A serine at the end of a short helix was the most distinctive residue of this site, a small polar side chain at the edge of a patch of leucines and isoleucines. It belonged to the target, a portion of ATP phosphoribosyltransferase from the Bacteroidota/Chlorobiota group, and the binder was a nanobody. All structures here were computed, and every verdict on binding came from assessing those models rather than from a measurement.

Target sequence: MSQLRIAIQKSGRLQEDSLKLLKESGLQFSNGRDQLKAQVGNLPIELLFLRDDDIPQYVEDRVADIGIVGEKRVG

Starting nanobody: QVQLQESGGGLVQAGGSLRLSCAASGSSISGFLVGWYRQAPGKQRELVAVIAGDRTPYADSVKGRFTISRDNAKNTVYLQMDSLRPEDTAVYYCNAIDTSYGGGSYWGQGTQVTVSS

Predicted starting complex, target first:
Amino acid sequence: MSQLRIAIQKSGRLQEDSLKLLKESGLQFSNGRDQLKAQVGNLPIELLFLRDDDIPQYVEDRVADIGIVGEKRVG
Amino acid sequence: QVQLQESGGGLVQAGGSLRLSCAASGSSISGFLVGWYRQAPGKQRELVAVIAGDRTPYADSVKGRFTISRDNAKNTVYLQMDSLRPEDTAVYYCNAIDTSYGGGSYWGQGTQVTVSS
């Protein structure tokens, strides 16, 4: 199973920014309160909602394949 | 900051092949999440393939016929399209997401693929 797992923040402004970026990029998914994960469209792509602190470790351990981490804004 | 340019579209007979290129300039997209989308007339834009790291998920409608790949030295992502069908006719767009802090989403202008029966 070639599931792509994308890690994002599970709450707060950084999560909102990350979800907006994904939606502006055309990815379709549902998100709700207390959601741990979401499927993206009809592809084997899954969003994982994690604490900020956990994202780098999940990517390093290959539990997630890529992370979207927004701590500052450019420009 | 990052500019994307699609190329490789054209007219091809059903059963034929095309290779699309998404060439990036301005910055490297080697760490980006890159997707190919397509939009047929009167339809919503749909995601068909993504490359992120060593993962390449596909939509069911193209799985086994399309292959996404990345050449970091050329700062380019490809979509190899084989066994083309008339229903693959669409404008194909690439999108790249900078997953780092403050990153954005970048779209190309699209390249037309027309598959004749």
């Amino acid at each position: 199973m070639s599931q792509l797992r994308i890690a994002i923040q599970k709450s707060g402004r950084l999560q909102e920014d990350s979800l907006k970026l994904l939606k502006e990029s055309g990815l379709q998914f549902s998100n709700g309160r207390d959601q741990l994960k979401a499927q993206v469209g009809n592809l084997p792509i899954e969003l994982l909602f994690l604490r900020d602190d956990d994202i780098p470790q999940y990517v390093e351990d290959r539990v997630a394949d890529i992370g979207i981490v927004g701590e500052k804004r450019v420009g | 900051q990052v500019q994307l340019q699609e190329s490789g579209g054209g007219l091809v007979q059903a059963g034929g092949s095309l290779r699309l290129s998404c060439a990036a300039s301005g910055s490297s997209i080697s760490g980006f999440l890159v997707g190919w989308y397509r939009q047929a007339p009167g339809k919503q834009r749909e995601l068909v393939a993504v490359i992120a790291g060593d993962r390449t998920p596909y939509a069911d409608s193209v799985k086994g016929r399309f292959t996404i790949s990345r050449d970091n030295a050329k700062n380019t992502v490809y979509l190899q399209m084989d066994s083309l069908r008339p229903e693959d006719t669409a404008v194909y767009y690439c999108n790249a997401i900078d997953t780092s802090y403050g990153g954005g989403s970048y779209w190309g202008q699209g390249t037309q693929v027309t598959v004749s029966s």

Numbering runs sequentially along each chain and follows no antibody scheme. The serine was target S25. In the starting model, binder Y37 hydrogen-bonded to its backbone and binder S105 to the residue itself, while N95, I97 and W107 gathered around it. The binder's CDR2 covered target L4, P44, I45 and D65, and its CDR3 reached along the target loop from I66 to K72. Each mutant was made from the best design so far, called the baseline, and compared with it.

P57->Y was predicted to be severely damaging. In the baseline, this CDR2 proline nestled against target L4, P44 and I45, a nonpolar surface well suited to its compact ring. The tyrosine mutant could not be placed on the target with confidence, so it had no reliable contacts to read. A large aromatic side chain may simply not have fitted there.

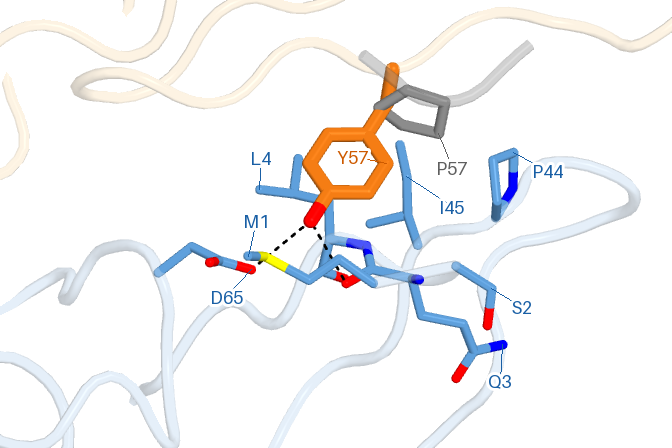
P57->Y near target L4, P44 and I45, with the old side chain in gray, the new one in orange and target residues in blue. The close-ups each come from a single predicted structure, whose polar contacts are dashed; the text goes by what most predictions agree on, which may be fewer bonds.

S100->G was predicted to be tolerated, with no real gain or loss. The CDR3 serine only grazed target V69, and glycine grazed V69 and G70. The hydroxyl apparently contributed little, and the baseline stayed as it was.

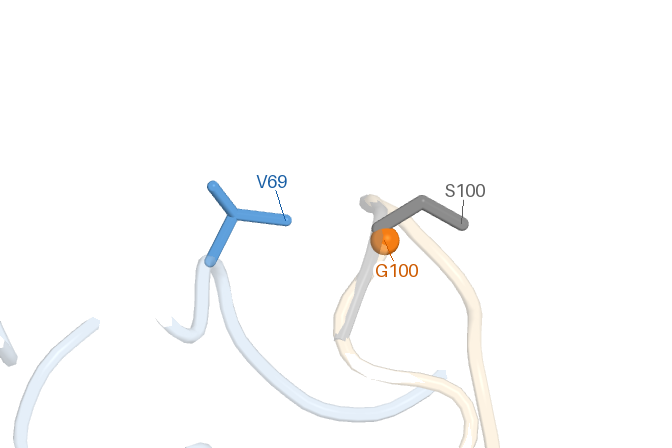
S100->G beside target V69.

Y101->R scored about level with the baseline. The CDR3 tyrosine had lain against target G70 and K72, with a hydrogen bond between its backbone and that of V69. Arginine lost these and made only glancing contact with V69 and E71, forming no salt bridge with the glutamate. The tyrosine's interactions thus seemed less important than they looked.

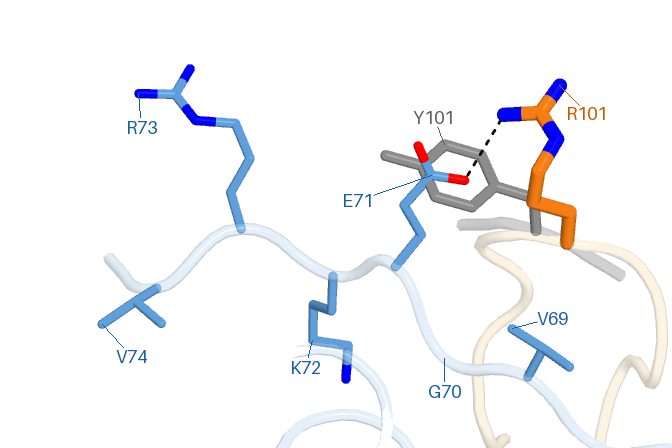
Y101->R along the target stretch from V69 to V74.

With G31->N, predicted binding was essentially unchanged. Glycine and asparagine alike just brushed target I66 from CDR1. Elsewhere, binder R55 came near the similarly charged target R62, at no evident cost. Position 31 appeared too peripheral for this change to matter.

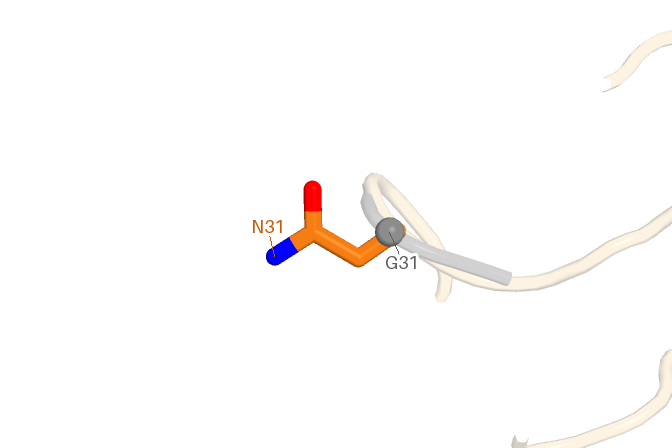
G31->N, with no target residue close enough to be drawn.

Y101->E was also predicted to be tolerated. Glutamate stayed against target K72 but gave up the G70 contact and the backbone bond to V69. Since a positive and a negative side chain had fared alike, charge was probably not what this position responded to.

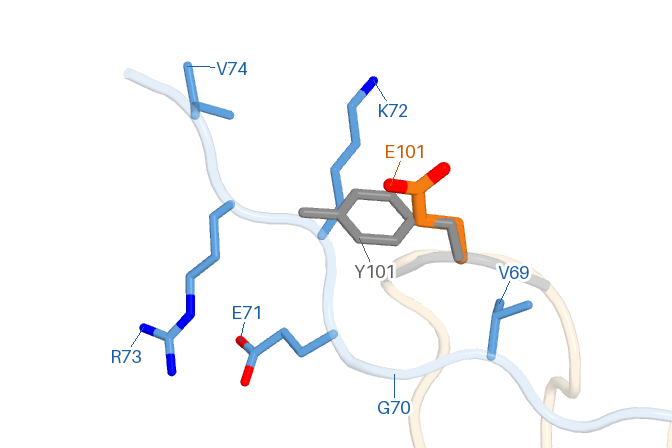
Y101->E with target residues V69 to V74, including K72.

Y101->Q left the modelled interaction about as strong as before. The neutral glutamine rested on target V69, without the tyrosine's backbone bond or its contacts with G70 and K72. Long polar side chains were evidently interchangeable with tyrosine here, and the starting design remained the baseline.

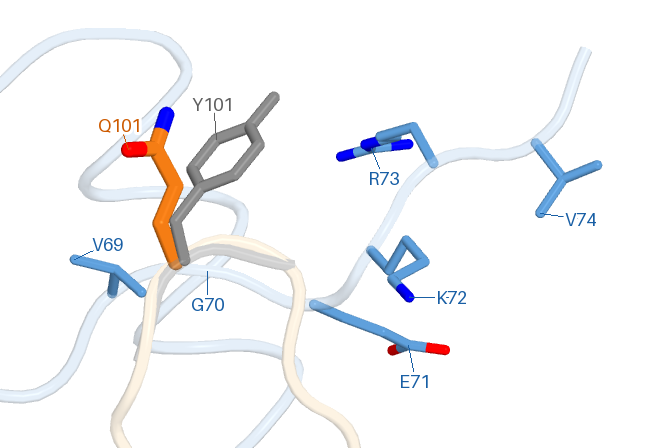
Y101->Q next to target V69 and the residues that follow it.

R55->Y was predicted to bind more weakly. The CDR2 arginine had leaned on target L4 and D65 and formed a salt bridge with D65. Tyrosine kept both neighbours but offered the aspartate only a hydrogen bond, and binder T99 lost touch with target I66. The likely lesson was that a neutral donor did not replace a positive charge opposite this carboxylate.

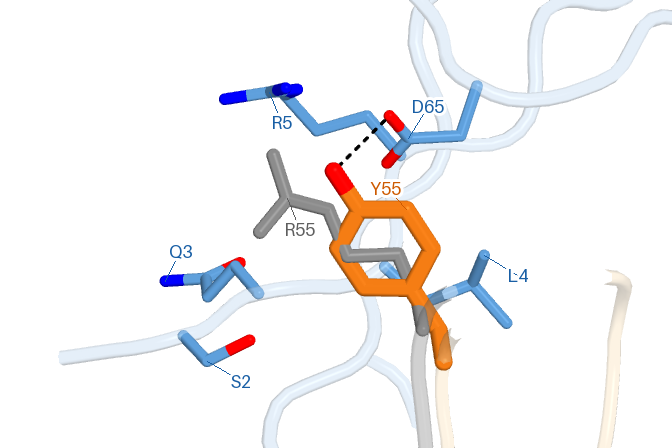
R55->Y facing target L4 and D65.

P57->G + Y101->F scored far below the baseline. Glycine only skimmed target L4 and P44 and no longer reached I45. Phenylalanine lay against target G70 and E71, without the backbone bond to V69. Binder A59 also came away from target L43, and binder N95 from S25. The two changes were not tested separately, but position 101 had accepted very different residues, which made the missing proline the likelier cause. If so, position 57 suited neither a much larger side chain nor the absence of one.

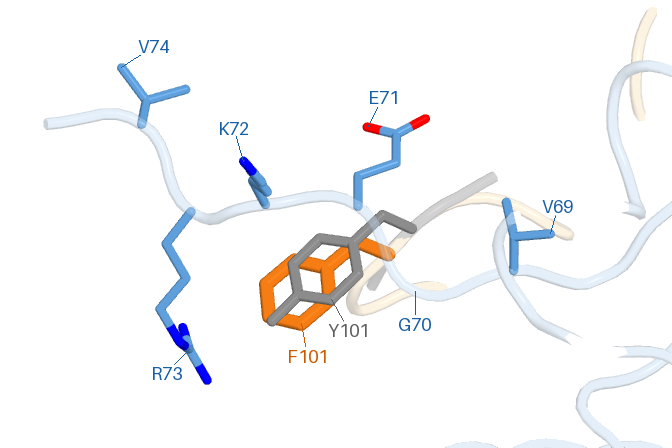
Y101->F, from the mutant P57->G + Y101->F, beside target V69 to V74.

For Y58->W + S100->L, predicted binding was weaker. Position 58 in CDR2 stayed at the fringe of target L43 and P44, and position 100 at the fringe of V69, so the added bulk bought no new packing. The losses lay elsewhere: binder Y37, A59 and N95 parted from target G26, L43 and S25, respectively. This suggested a small shift of the whole binder, which could not be assigned to either change.

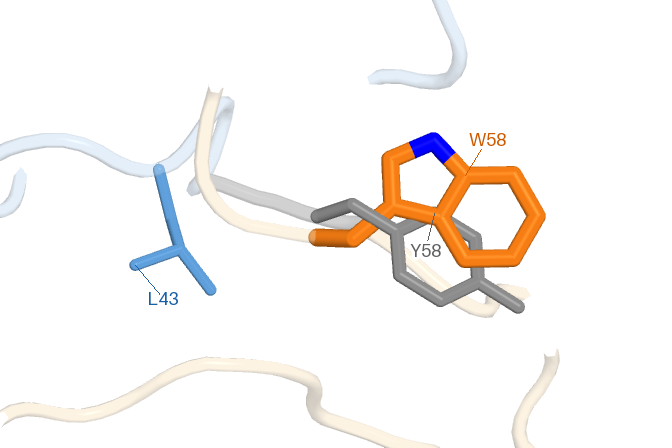
Y58->W, from the mutant Y58->W + S100->L, near target L43.

R55->Y + Y58->D was predicted to be highly damaging. The baseline had the salt bridge from R55 to target D65 and a light touch of Y58 on L43 and P44, whereas the mutant gave no trustworthy arrangement of the complex. R55->Y alone had done less harm, so the aspartate probably added to the damage, although its effect on its own was unknown.

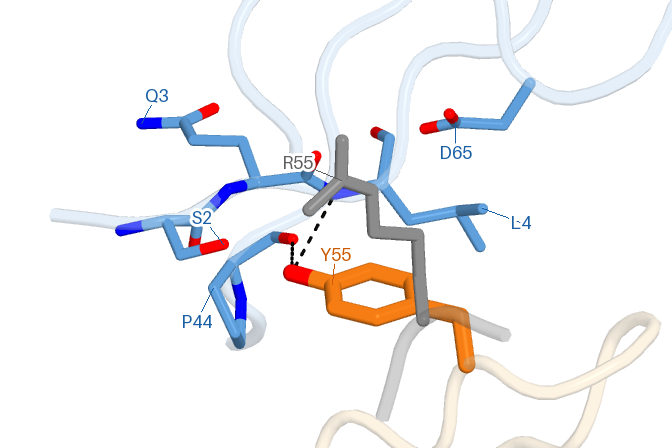
R55->Y, from the mutant R55->Y + Y58->D, with target L4, P44 and D65.

Y101->P was predicted to bind more tightly. Proline sat against target V69 and E71, in place of the tyrosine's contacts with G70 and K72, and the backbone bond to V69 was gone. Glutamine had also reached V69 without benefit, so that contact alone was an unlikely explanation. Proline restricts the backbone as the other residues tried here do not, and it may have held CDR3 in a shape that suited the target loop. This mutant became the baseline.

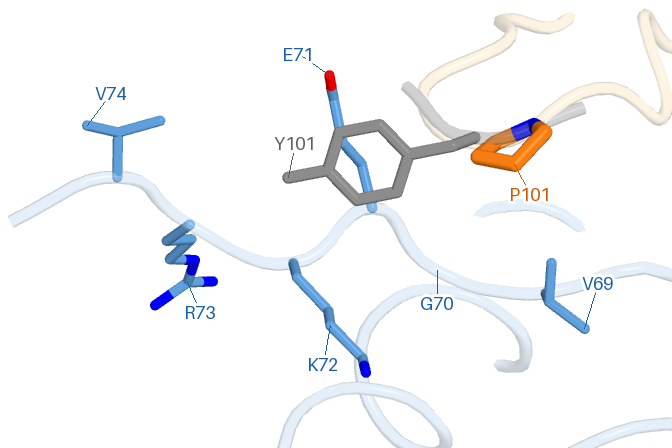
Y101->P alongside target V69, E71 and their neighbours.

With I97->M, the modelled interaction got stronger. Isoleucine in CDR3 had touched L21 and S25 on the target helix, and methionine kept both while extending to L22. Binder S105 now settled against E24 and S25 and hydrogen-bonded to the E24 backbone, although binder L33 lost contact with target I6. A longer, unbranched nonpolar chain plausibly reached further among the leucines and let the rest of the loop seat closer. M97 was carried forward with P101.

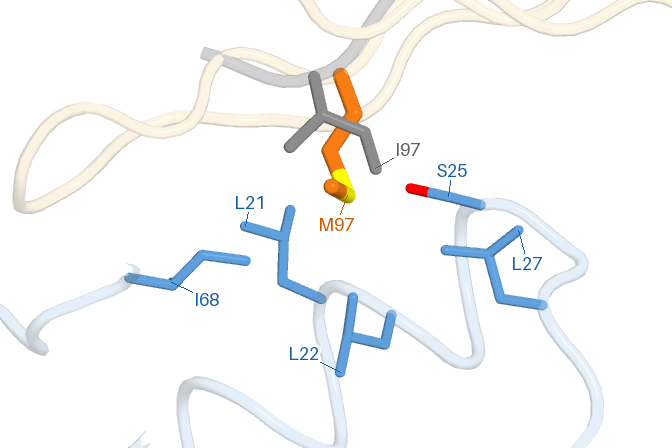
I97->M among target L21, L22, S25, L27 and I68.

S105->F was predicted to bind far more weakly. The CDR3 serine had fitted against the end of the helix, hydrogen-bonding to target S25 and to the backbone of E24. Phenylalanine touched L21 and E24 but could make neither bond. Binder M97 lost S25, and binder W107 lost both its bond to the E24 backbone and its contact with G26. New contacts from binder L33 to target I66 and from binder Y37 to S25 did not compensate. The ring probably pried apart a closely fitted polar junction.

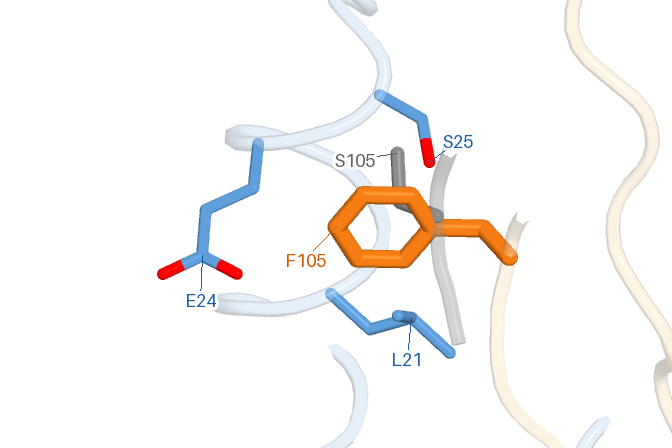
S105->F against target L21, E24 and S25.

S105->D scored below the baseline. Aspartate lay against target L21, E24 and S25, but it lost the serine's hydrogen bonds and put a negative charge near E24. Binder W107 again slipped from target G26. Taken with the phenylalanine result, this suggested that the position needed a small, uncharged hydrogen-bond donor, and that polarity alone was not enough.

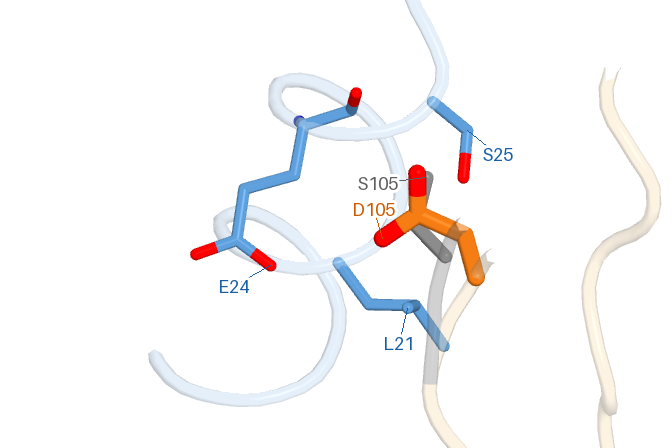
S105->D beside target L21, E24 and S25.

Y58->S made no appreciable difference to predicted binding. Serine, like tyrosine, had only marginal contact with target L43 and P44. The aromatic ring seemed dispensable, despite lying next to the sensitive P57, and the baseline kept Y58.

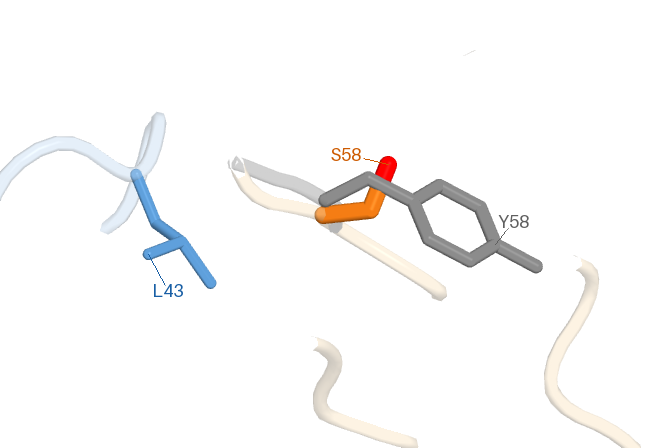
Y58->S near target L43.

F32->D + G53->S was predicted to be advantageous. Position 32 in CDR1 had no stable contact with the target before or after, and the new serine in CDR2 only just reached target D65. Elsewhere, binder L33 regained target I6, and binder T99 formed a backbone-to-backbone hydrogen bond with V69. Binder D54 also moved close to target D65, an unfavorable pairing of charges. The changed residues' own contacts did not explain the gain, which may have come from altered loop shapes, and neither change could be credited alone. Both entered the baseline.

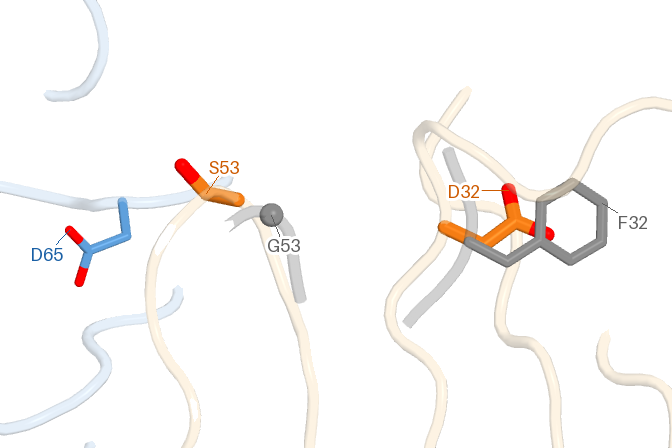
F32->D + G53->S, with target D65.

Under G103->A, the modelled interaction got weaker. Both residues made only slight contact with target L21, but nearby binder S105 lost its packing against target E24 and its bond to that residue's backbone. Glycine permits backbone angles that alanine disfavors, and CDR3 may have needed that freedom to position S105.

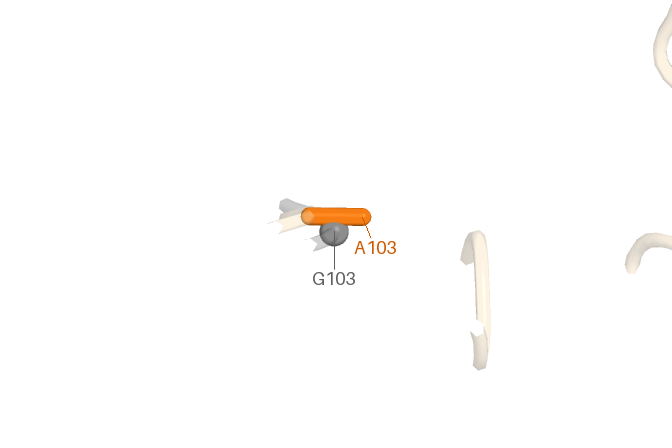
G103->A, with no target residue near enough to be shown.

Y58->I scored about the same as the baseline. Isoleucine remained at the edge of target L43 and P44, as tyrosine and serine had, so a branched nonpolar side chain found nothing extra to grip. The change was not kept.

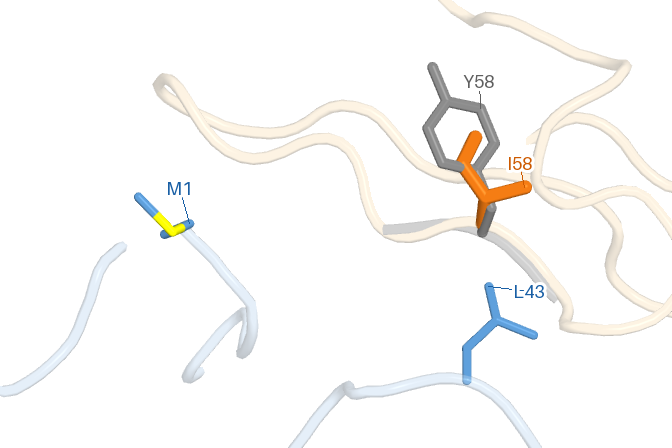
Y58->I with target M1 and L43.

The best design overall combined F32->D + G53->S + I97->M + Y101->P. It scored far above the starting nanobody, and its interface was predicted with confidence.

Final nanobody: QVQLQESGGGLVQAGGSLRLSCAASGSSISGDLVGWYRQAPGKQRELVAVIASDRTPYADSVKGRFTISRDNAKNTVYLQMDSLRPEDTAVYYCNAMDTSPGGGSYWGQGTQVTVSS

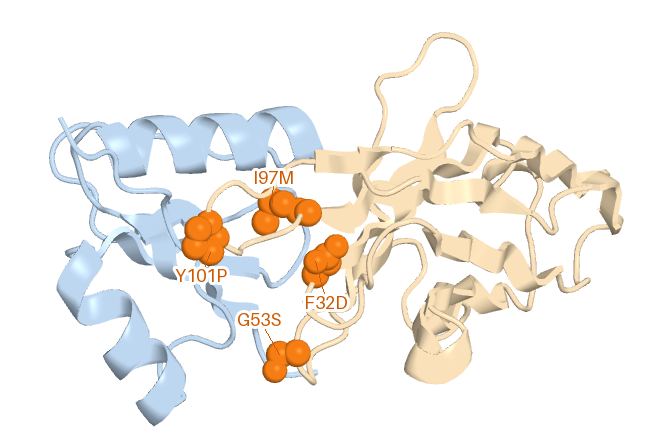
The final complex, with the target in pale blue, the binder in pale orange and the side chains that differ from the start as orange spheres.

The predictions favored a binder that fitted closely around the end of the target helix. There, E24, S25 and G26 were met by hydrogen bonds and packing from binder Y37, S105 and W107. Position 105 did best with a small neutral hydroxyl, and position 103 with glycine. Position 97 favored the long, flexible, nonpolar methionine, which in the final model reached target L21, L22, S25 and L27.

Across the rest of the site, the models favored a compact proline at binder 57 against target L4, P44 and I45, flanked by the nonpolar L47, V50, A52 and A59, and a positive arginine at binder 55 opposite D65. Along the target loop, binder T99 covered I66 and I68 and bonded to the V69 backbone, while position 101 accepted varied side chains but did best with proline. D32 and S53 were supported only as a pair, and the single changes tried at 31, 58 and 100 mattered little. The predictions argued against an aromatic ring or a negative charge at 105, replacing P57, removing the charge at 55, adding even a methyl group at 103, and enlarging 58 and 100 together.